Mutating a nanobody against an (S)-ureidoglycine aminohydrolase cupin domain

Target sequence: MSSTKIIDFKKSTVSPAVSVVDAERRISGAPEQSLQNIYAAESQKLLSGTWSSEIGKWSVDYSHRHEFCYLVHGHIVLTDEDGEESTFKAGDAFVIPVGFKGSWEVIEPVTKYYVIYNTP

Starting nanobody sequence: QVQLVETGGGLVQAGGSLRLSCVASGGTFSKLSMGWFRQAPGKERDFVAGINRGDGKPYYQDSVKGRFTISRDNAKNTVYLQMNSLKPEDTAVYYCKASPGDVEELIIGPGVWGRGTLVTVSS

In silico complex, binder last:
Amino acid sequence: MSSTKIIDFKKSTVSPAVSVVDAERRISGAPEQSLQNIYAAESQKLLSGTWSSEIGKWSVDYSHRHEFCYLVHGHIVLTDEDGEESTFKAGDAFVIPVGFKGSWEVIEPVTKYYVIYNTP
Amino acid sequence: QVQLVETGGGLVQAGGSLRLSCVASGGTFSKLSMGWFRQAPGKERDFVAGINRGDGKPYYQDSVKGRFTISRDNAKNTVYLQMNSLKPEDTAVYYCKASPGDVEELIIGPGVWGRGTLVTVSS
Repeated sequence: MSSTKIIDFKKSTVSPAVSVVDAERRISGAPEQSLQNIYAAESQKLLSGTWSSEIGKWSVDYSHRHEFCYLVHGHIVLTDEDGEESTFKAGDAFVIPVGFKGSWEVIEPVTKYYVIYNTP
Repeated sequence: QVQLVETGGGLVQAGGSLRLSCVASGGTFSKLSMGWFRQAPGKERDFVAGINRGDGKPYYQDSVKGRFTISRDNAKNTVYLQMNSLKPEDTAVYYCKASPGDVEELIIGPGVWGRGTLVTVSS
């Protein structure tokens, strides 16, 4: 019988998917982003991995997921629909709850660890 | 609502080729990112290949780069996965997925899934 094993990000062989923020969502810059989705469970409902982005700003709409973020490097600003800004730097943790709409801005190139829970 | 139907799966010898098709209905196909995932027995679904809405840029998991090609035909509302040089480890149920977002959203976000088509690669 086998047992469930810990997923160590350092040992992951998952190759990053590299893309540029979609033109329709760009507010400034054309940041290249890298996504390494290391763990998936519940038929892609629970996801975890690493993500990075170059400097830039783009619109976001979290209509269908909650996301926990921990910043490994960098400096970002999240702005909500009311124009209120939330600033995070390396070492900070936060949650973007389902329903959030606004913008992500990368001030210094960022790397984060994430956990995503996708709703319906 | 978008609906997806995969075809083209089957049994093939190692080194052989298959072409999967996924026909989409009930939406504006040209505005969707499309992709293929696969689920081997006892494992979670894994991303295989995606094609971005708009610019049509393809993205591949490393283990399939150079062997698989994703393409789309917007006139037929169809995404294809050409699979060459197949290996036994490619054996899985292959699922088509659609997302109104970009390829990042296709990989990590919710989306619409097809029912899957089985690919079996024998040695």

The target was an (S)-ureidoglycine aminohydrolase cupin domain-containing protein from Oceanospirillales. The site lay largely on its strands, where Leu35, Leu47 and Ile116 formed a hydrophobic patch, with charged residues such as Asp22, Glu24, Arg25 and Arg65 around it. The nanobody's CDR3 covered the patch, its CDR2 met the target's stretch from Val18 to Arg25, and its framework leaned on target Gln44.

Residues are numbered sequentially along each chain, not by an antibody scheme. All structures and binding effects here were computed, and none was measured.

1. The first design put proline in place of Gly109, a CDR3 residue that only grazed target Asn118. It was predicted to bind far more weakly than the start, which remained the best design so far. No reliable pose emerged, so we can only suppose that proline's ring prevented a backbone shape that glycine allowed.

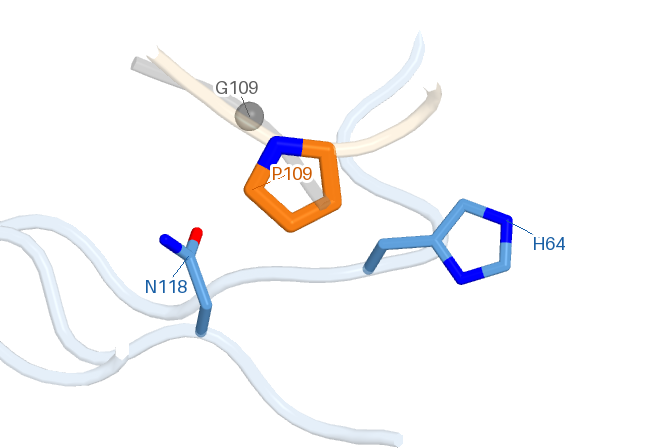
Proline (orange) in place of binder Gly109 (gray), with target His64 and Asn118 (blue). In every panel, a dashed line is a polar contact in that particular model; the text follows the consensus of the predictions, so the two can differ.

2. Next came lysine in place of Arg53 in CDR2 and leucine in place of Ile107 in CDR3. Arg53 formed salt bridges with target Asp22 and Glu24 but sat near target Arg25, while Ile107 rested on target Leu35. Predicted affinity was higher, and both mutations were carried forward. Lys53 kept both bridges without the close approach to Arg25, which may have eased repulsion. Leu107 still met Leu35 and added a backbone hydrogen bond to target Asn37, and framework Arg45 reached target Ser43. This design alone could not apportion the credit.

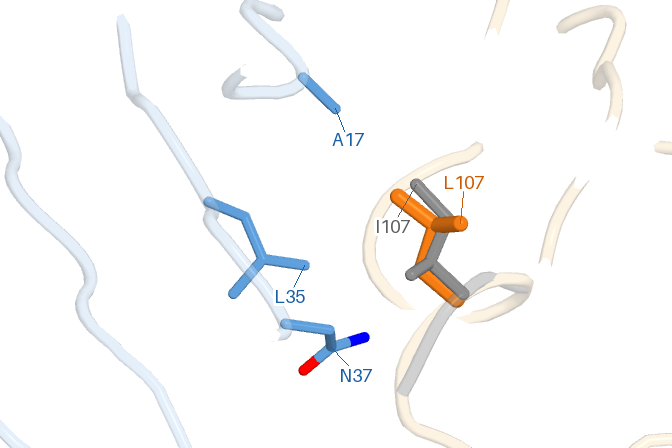
Leucine in place of binder Ile107, with target Ala17, Leu35 and Asn37.

3. Isoleucine then went back in place of Leu107, which contacted target Leu35 and Asn37, while Lys53 stayed. The reversal was expected to reduce affinity and was dropped. The Leu35 contact survived, but the Asn37 bond and the framework's contact with target Ser43 disappeared. So leucine mattered in its own right, perhaps because isoleucine's branch next to the backbone hindered the approach to Asn37.

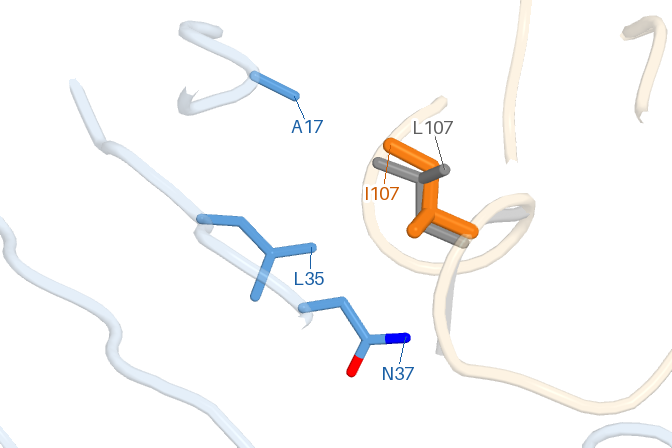
Isoleucine in place of binder Leu107, with target Ala17, Leu35 and Asn37.

4. This design had alanine in place of Gly109, which lightly touched target Asn118. Predicted binding was weaker than for the best design so far, and glycine stayed. Alanine made the same faint contact, so the contacts offered no explanation. Possibly even a methyl group strained the loop.

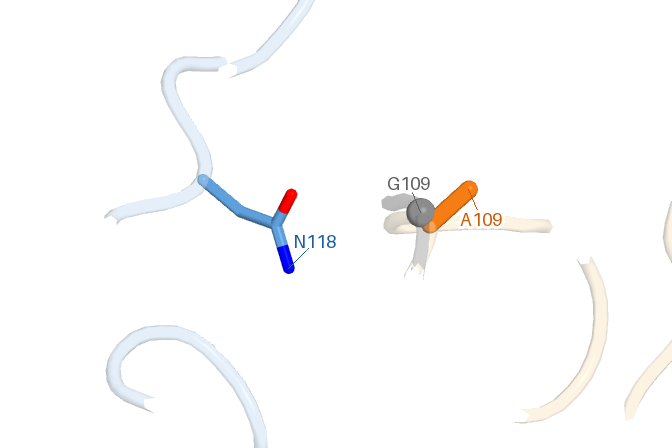
Alanine in place of binder Gly109, with target Asn118.

5. Tryptophan was tried in place of Ile108, the CDR3 residue that nestled against target Leu35, Leu47 and Ile116 and made a backbone hydrogen bond to target Asn118. The mutation was predicted to be strongly deleterious and was discarded. The complex could not be modelled with confidence, but the indole ring was probably too large for the space isoleucine filled.

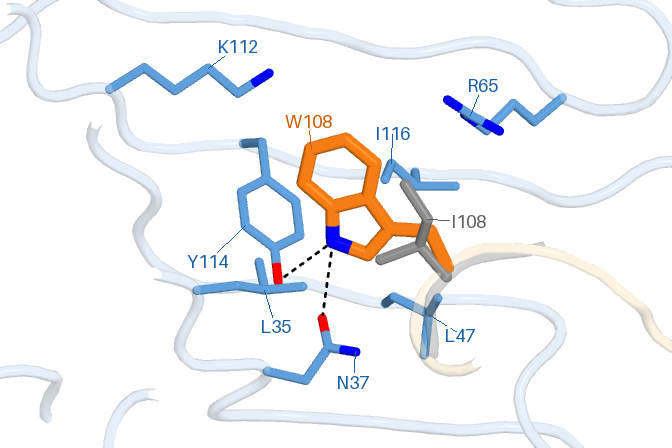
Tryptophan in place of binder Ile108, with target residues including Leu35, Leu47 and Ile116.

6. Alanine in place of Leu107 came together with leucine in place of Ile108, changing both residues on the target's hydrophobic patch. Predicted affinity was much lower, and neither was kept. Ala107 lost the bond to target Asn37 and only skimmed the surface, while Leu108 exchanged target Leu47 for Tyr114. The pose shifted, gaining contacts at target Ala17 and Asp22 but losing framework contacts at target Ala41, Glu42 and Gln44. Lost bulk at 107, altered shape at 108 or both may have unseated the loop.

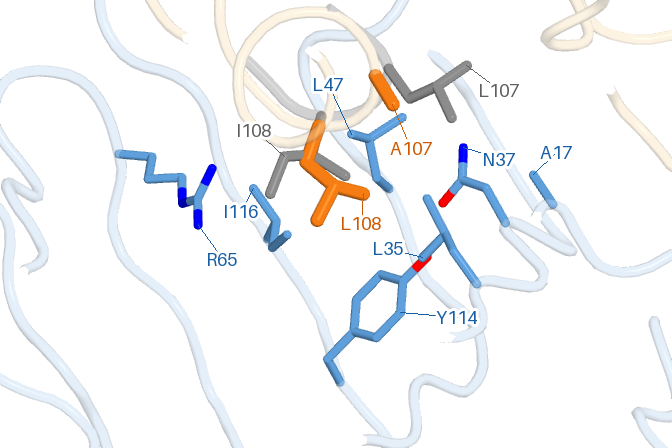
Alanine and leucine in place of binder Leu107 and Ile108, with target residues including Leu35, Leu47 and Tyr114.

7. Another pair put methionine in place of Leu107, the partner of target Leu35 and Asn37, and serine in place of Gly109, beside target Asn118. This design was predicted to bind more weakly and was set aside. Met107 preserved leucine's contacts and added target Ala17, and Ser109 still grazed Asn118, but framework Arg45 left target Ser43. Given the result with alanine at 109, losing glycine may have contributed.

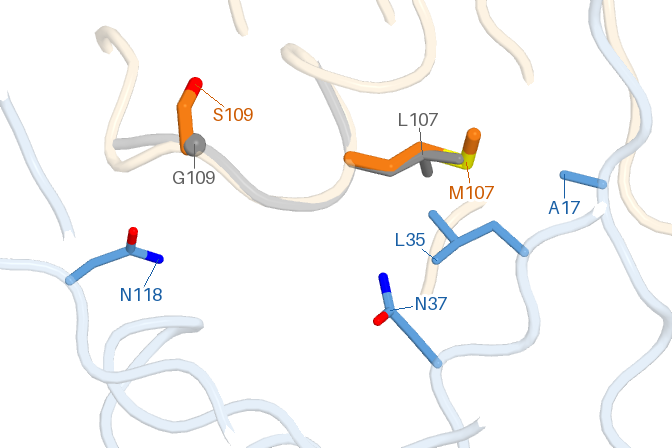
Methionine and serine in place of binder Leu107 and Gly109, with target Ala17, Leu35, Asn37 and Asn118.

8. Here threonine stood in place of Leu107, on target Leu35, and asparagine in place of Pro110, which lay against target His64 and Asn118. Together they were expected to reduce affinity greatly, and both were dropped. Thr107 made only glancing contacts, and Asn110 traded proline's packing for a hydrogen bond to the backbone of target Thr119. One polar bond was apparently poor compensation for two nonpolar side chains.

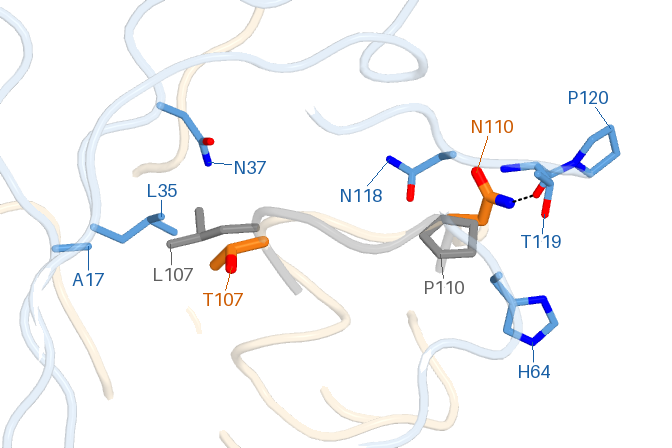
Threonine and asparagine in place of binder Leu107 and Pro110, with target residues including Leu35, His64 and Thr119.

9. Over in CDR2, leucine went in place of Lys57, which brushed target Val18. Predicted binding was weaker, so lysine remained. Leu57 found no lasting contact with the target, suggesting that lysine's long, flexible side chain suited this edge better than a branched hydrocarbon.

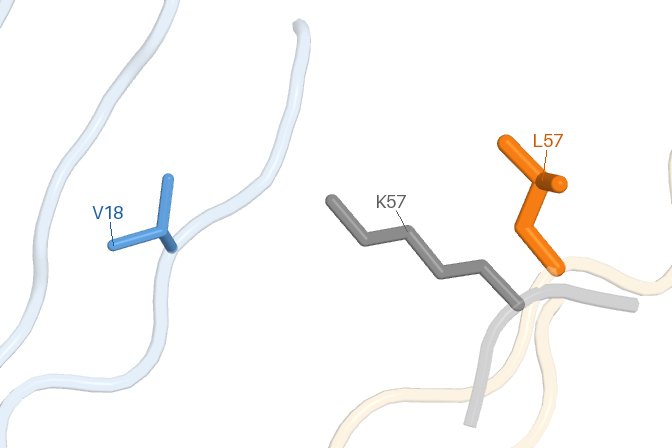
Leucine in place of binder Lys57, with target Val18.

10. The next mutation was alanine in place of Ser99, a CDR3 residue with no stable target contact. It was predicted to be beneficial, giving a new best design so far. Ala99 made no stable contact either, and binder Lys53 lost its bridge to target Glu24. The contacts did not explain the gain, though an effect on the loop's own shape was possible.

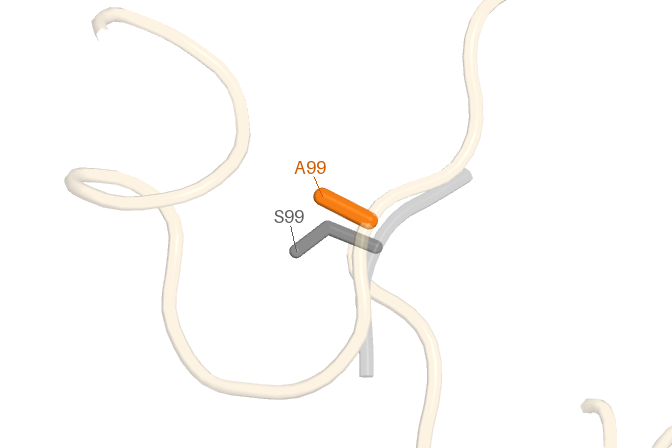
Alanine in place of binder Ser99, with no target residue near enough to be drawn.

11. With Ala99 now present, isoleucine was again put in place of Leu107, the residue against target Leu35 and Asn37. Predicted affinity was far lower, and leucine was retained. The Asn37 bond and the contact with target Ser43 vanished again, along with a hydrogen bond that binder Lys57 now made to the backbone of target Val18. Gains at target Ser15, Glu24 and Ala40 did not compensate, which again suggested that the position of the branch mattered.

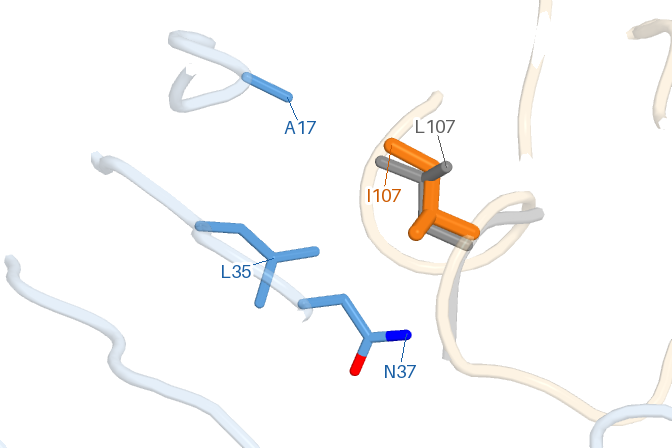
Isoleucine in place of binder Leu107, with target Ala17, Leu35 and Asn37.

12. Tyrosine followed in place of Ile108, which sat on target Leu35, Leu47 and Ile116. The design was predicted to bind much more weakly and went no further. Tyr108 kept the backbone bond to target Asn118 but met target Tyr114 instead of Leu47, and binder Lys57 lost its hydrogen bond. Leucine had made the same exchange, hinting that isoleucine's fit against Leu47 was important.

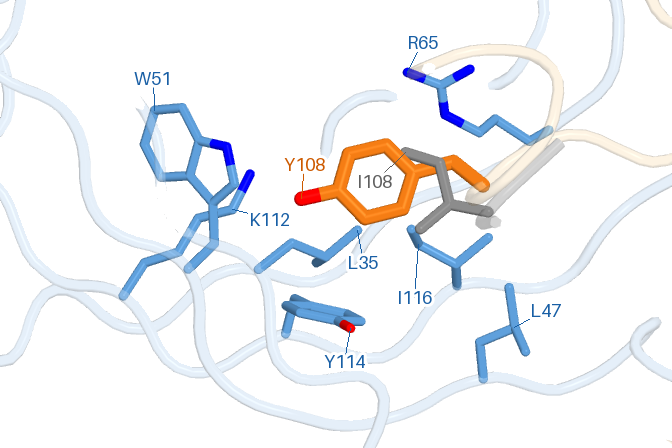
Tyrosine in place of binder Ile108, with target residues including Leu35, Leu47, Tyr114 and Ile116.

13. This design carried arginine in place of Gly109, which had only a faint contact with target Asn118. Predicted binding was far weaker, and the mutation was rejected. Arg109 lay against target His64 and hydrogen-bonded to it, but the nanobody shifted, picking up contacts at target Ser15, Ala17 and Ser19 and giving up others at Ala41, Glu42 and Gln44. Making room for arginine probably cost more than it returned.

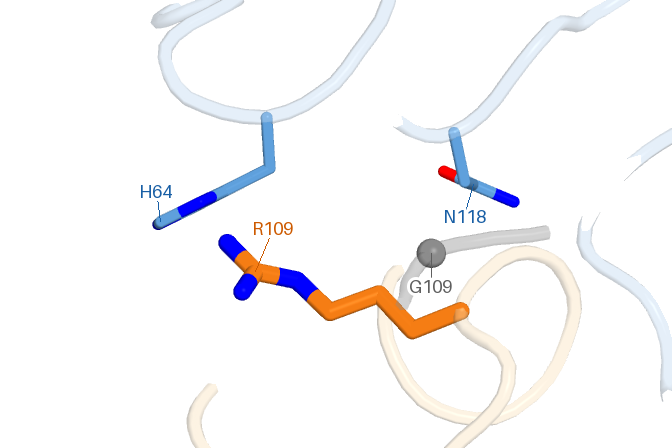
Arginine in place of binder Gly109, with target His64 and Asn118.

14. A charge reversal put arginine in place of Glu104, a CDR3 residue hydrogen-bonded to target Trp51. It was predicted to be roughly neutral, and the best design so far kept glutamate. Arg104 lost the bond and lay near the target's positive Arg65 and Lys112. Those contacts did not account for the tolerance, although a flexible side chain might have escaped much of the repulsion.

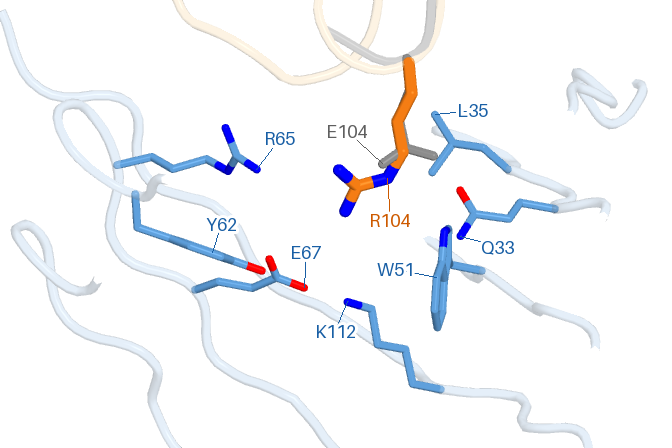
Arginine in place of binder Glu104, with target residues including Trp51, Arg65 and Lys112.

15. Then came methionine in place of Gly109, at the fringe of target Asn118. This was expected to reduce affinity sharply and was not adopted. Met109 settled against target His64, but binder Glu105 lost its salt bridge to target Arg65, and binder Lys57 its bond to target Val18. Bulk here seemed to disturb contacts well beyond the mutation.

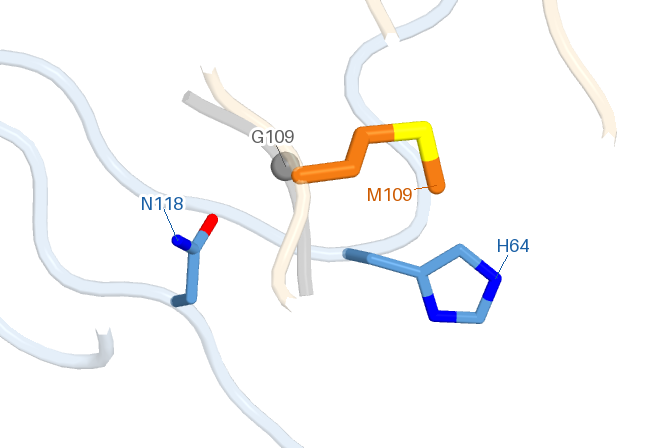
Methionine in place of binder Gly109, with target His64 and Asn118.

16. Valine in place of Gly109 was paired with aspartate in place of Pro110, where the loop met target His64 and Asn118. The pair was predicted to be highly deleterious and was left behind. Val109 made only slight contacts, while Asp110 formed a salt bridge with target Lys45 but left His64. The bonds from binder Lys57 and Glu105 were lost, as with methionine, so replacing glycine may have sufficed, though neither mutation was tested alone.

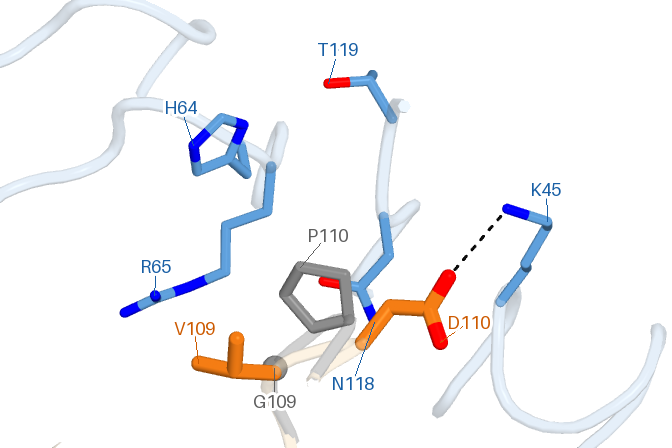
Valine and aspartate in place of binder Gly109 and Pro110, with target residues including Lys45, His64 and Asn118.

17. Asparagine went in place of Asp102, a CDR3 residue that formed a salt bridge with target Arg25 while pressing against the like-charged target Asp22. The design was predicted to bind more tightly, and the mutation was kept. Asn102 gave up the bridge but hydrogen-bonded to the backbone of target Val20 and, through its own backbone, to Asp22. Binder Lys53 regained target Glu24, and framework Arg45 added packing against target Gln44. The neutral amide probably relieved repulsion while preserving the fit.

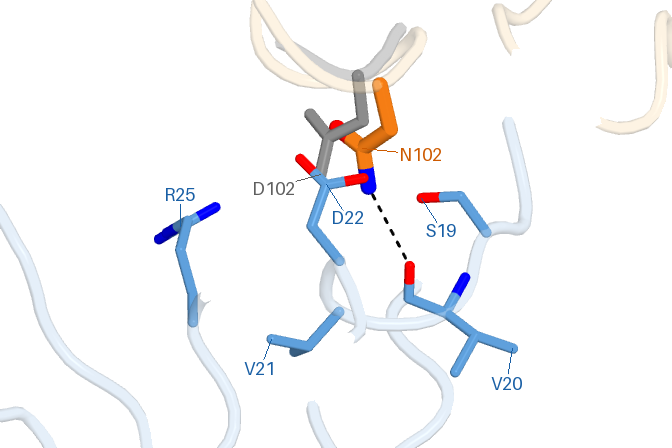
Asparagine in place of binder Asp102, with target residues including Val20, Asp22 and Arg25.

Design 17 was the best overall, carrying Lys53, Ala99, Asn102 and Leu107. Its interface was modelled with confidence, and its predicted binding was far stronger than that of the start.

Final sequence: QVQLVETGGGLVQAGGSLRLSCVASGGTFSKLSMGWFRQAPGKERDFVAGINKGDGKPYYQDSVKGRFTISRDNAKNTVYLQMNSLKPEDTAVYYCKAAPGNVEELLIGPGVWGRGTLVTVSS

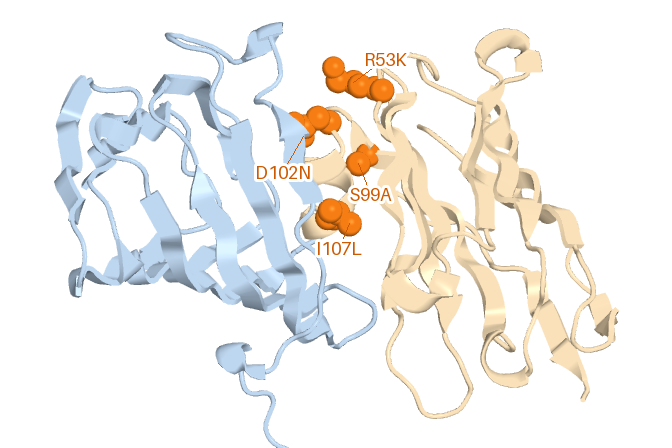
The final complex, with the target pale blue, the binder pale orange and the side chains that differ from the start as orange spheres.

So what did this target want from a binder? Above all, the predictions favored a closely fitted CDR3 segment: leucine at 107 on target Leu35, and isoleucine at 108 on target Leu35, Leu47 and Ile116, with their backbones bonded to target Asn37 and Asn118. Glycine was preferred at 109 over every replacement tried. Proline at 110 supplied packing on target His64 and Asn118, although it was never changed alone.

Near the target's acidic Asp22 and Glu24, the predictions favored a neutral amide at binder position 102, alongside a positive residue at 53. They also preferred lysine to leucine at 57 and, for unclear reasons, alanine to serine at 99. Binder Glu105 paired with target Arg65, Tyr59 lay along target Ala17 and Val18, and framework Phe37, Arg45 and Trp113 surrounded target Gln44, while position 104 tolerated either charge. The things to avoid, by these predictions, were aromatic rings at 108, any side chain at 109, a negative charge at 102, and isoleucine or probably small residues at 107.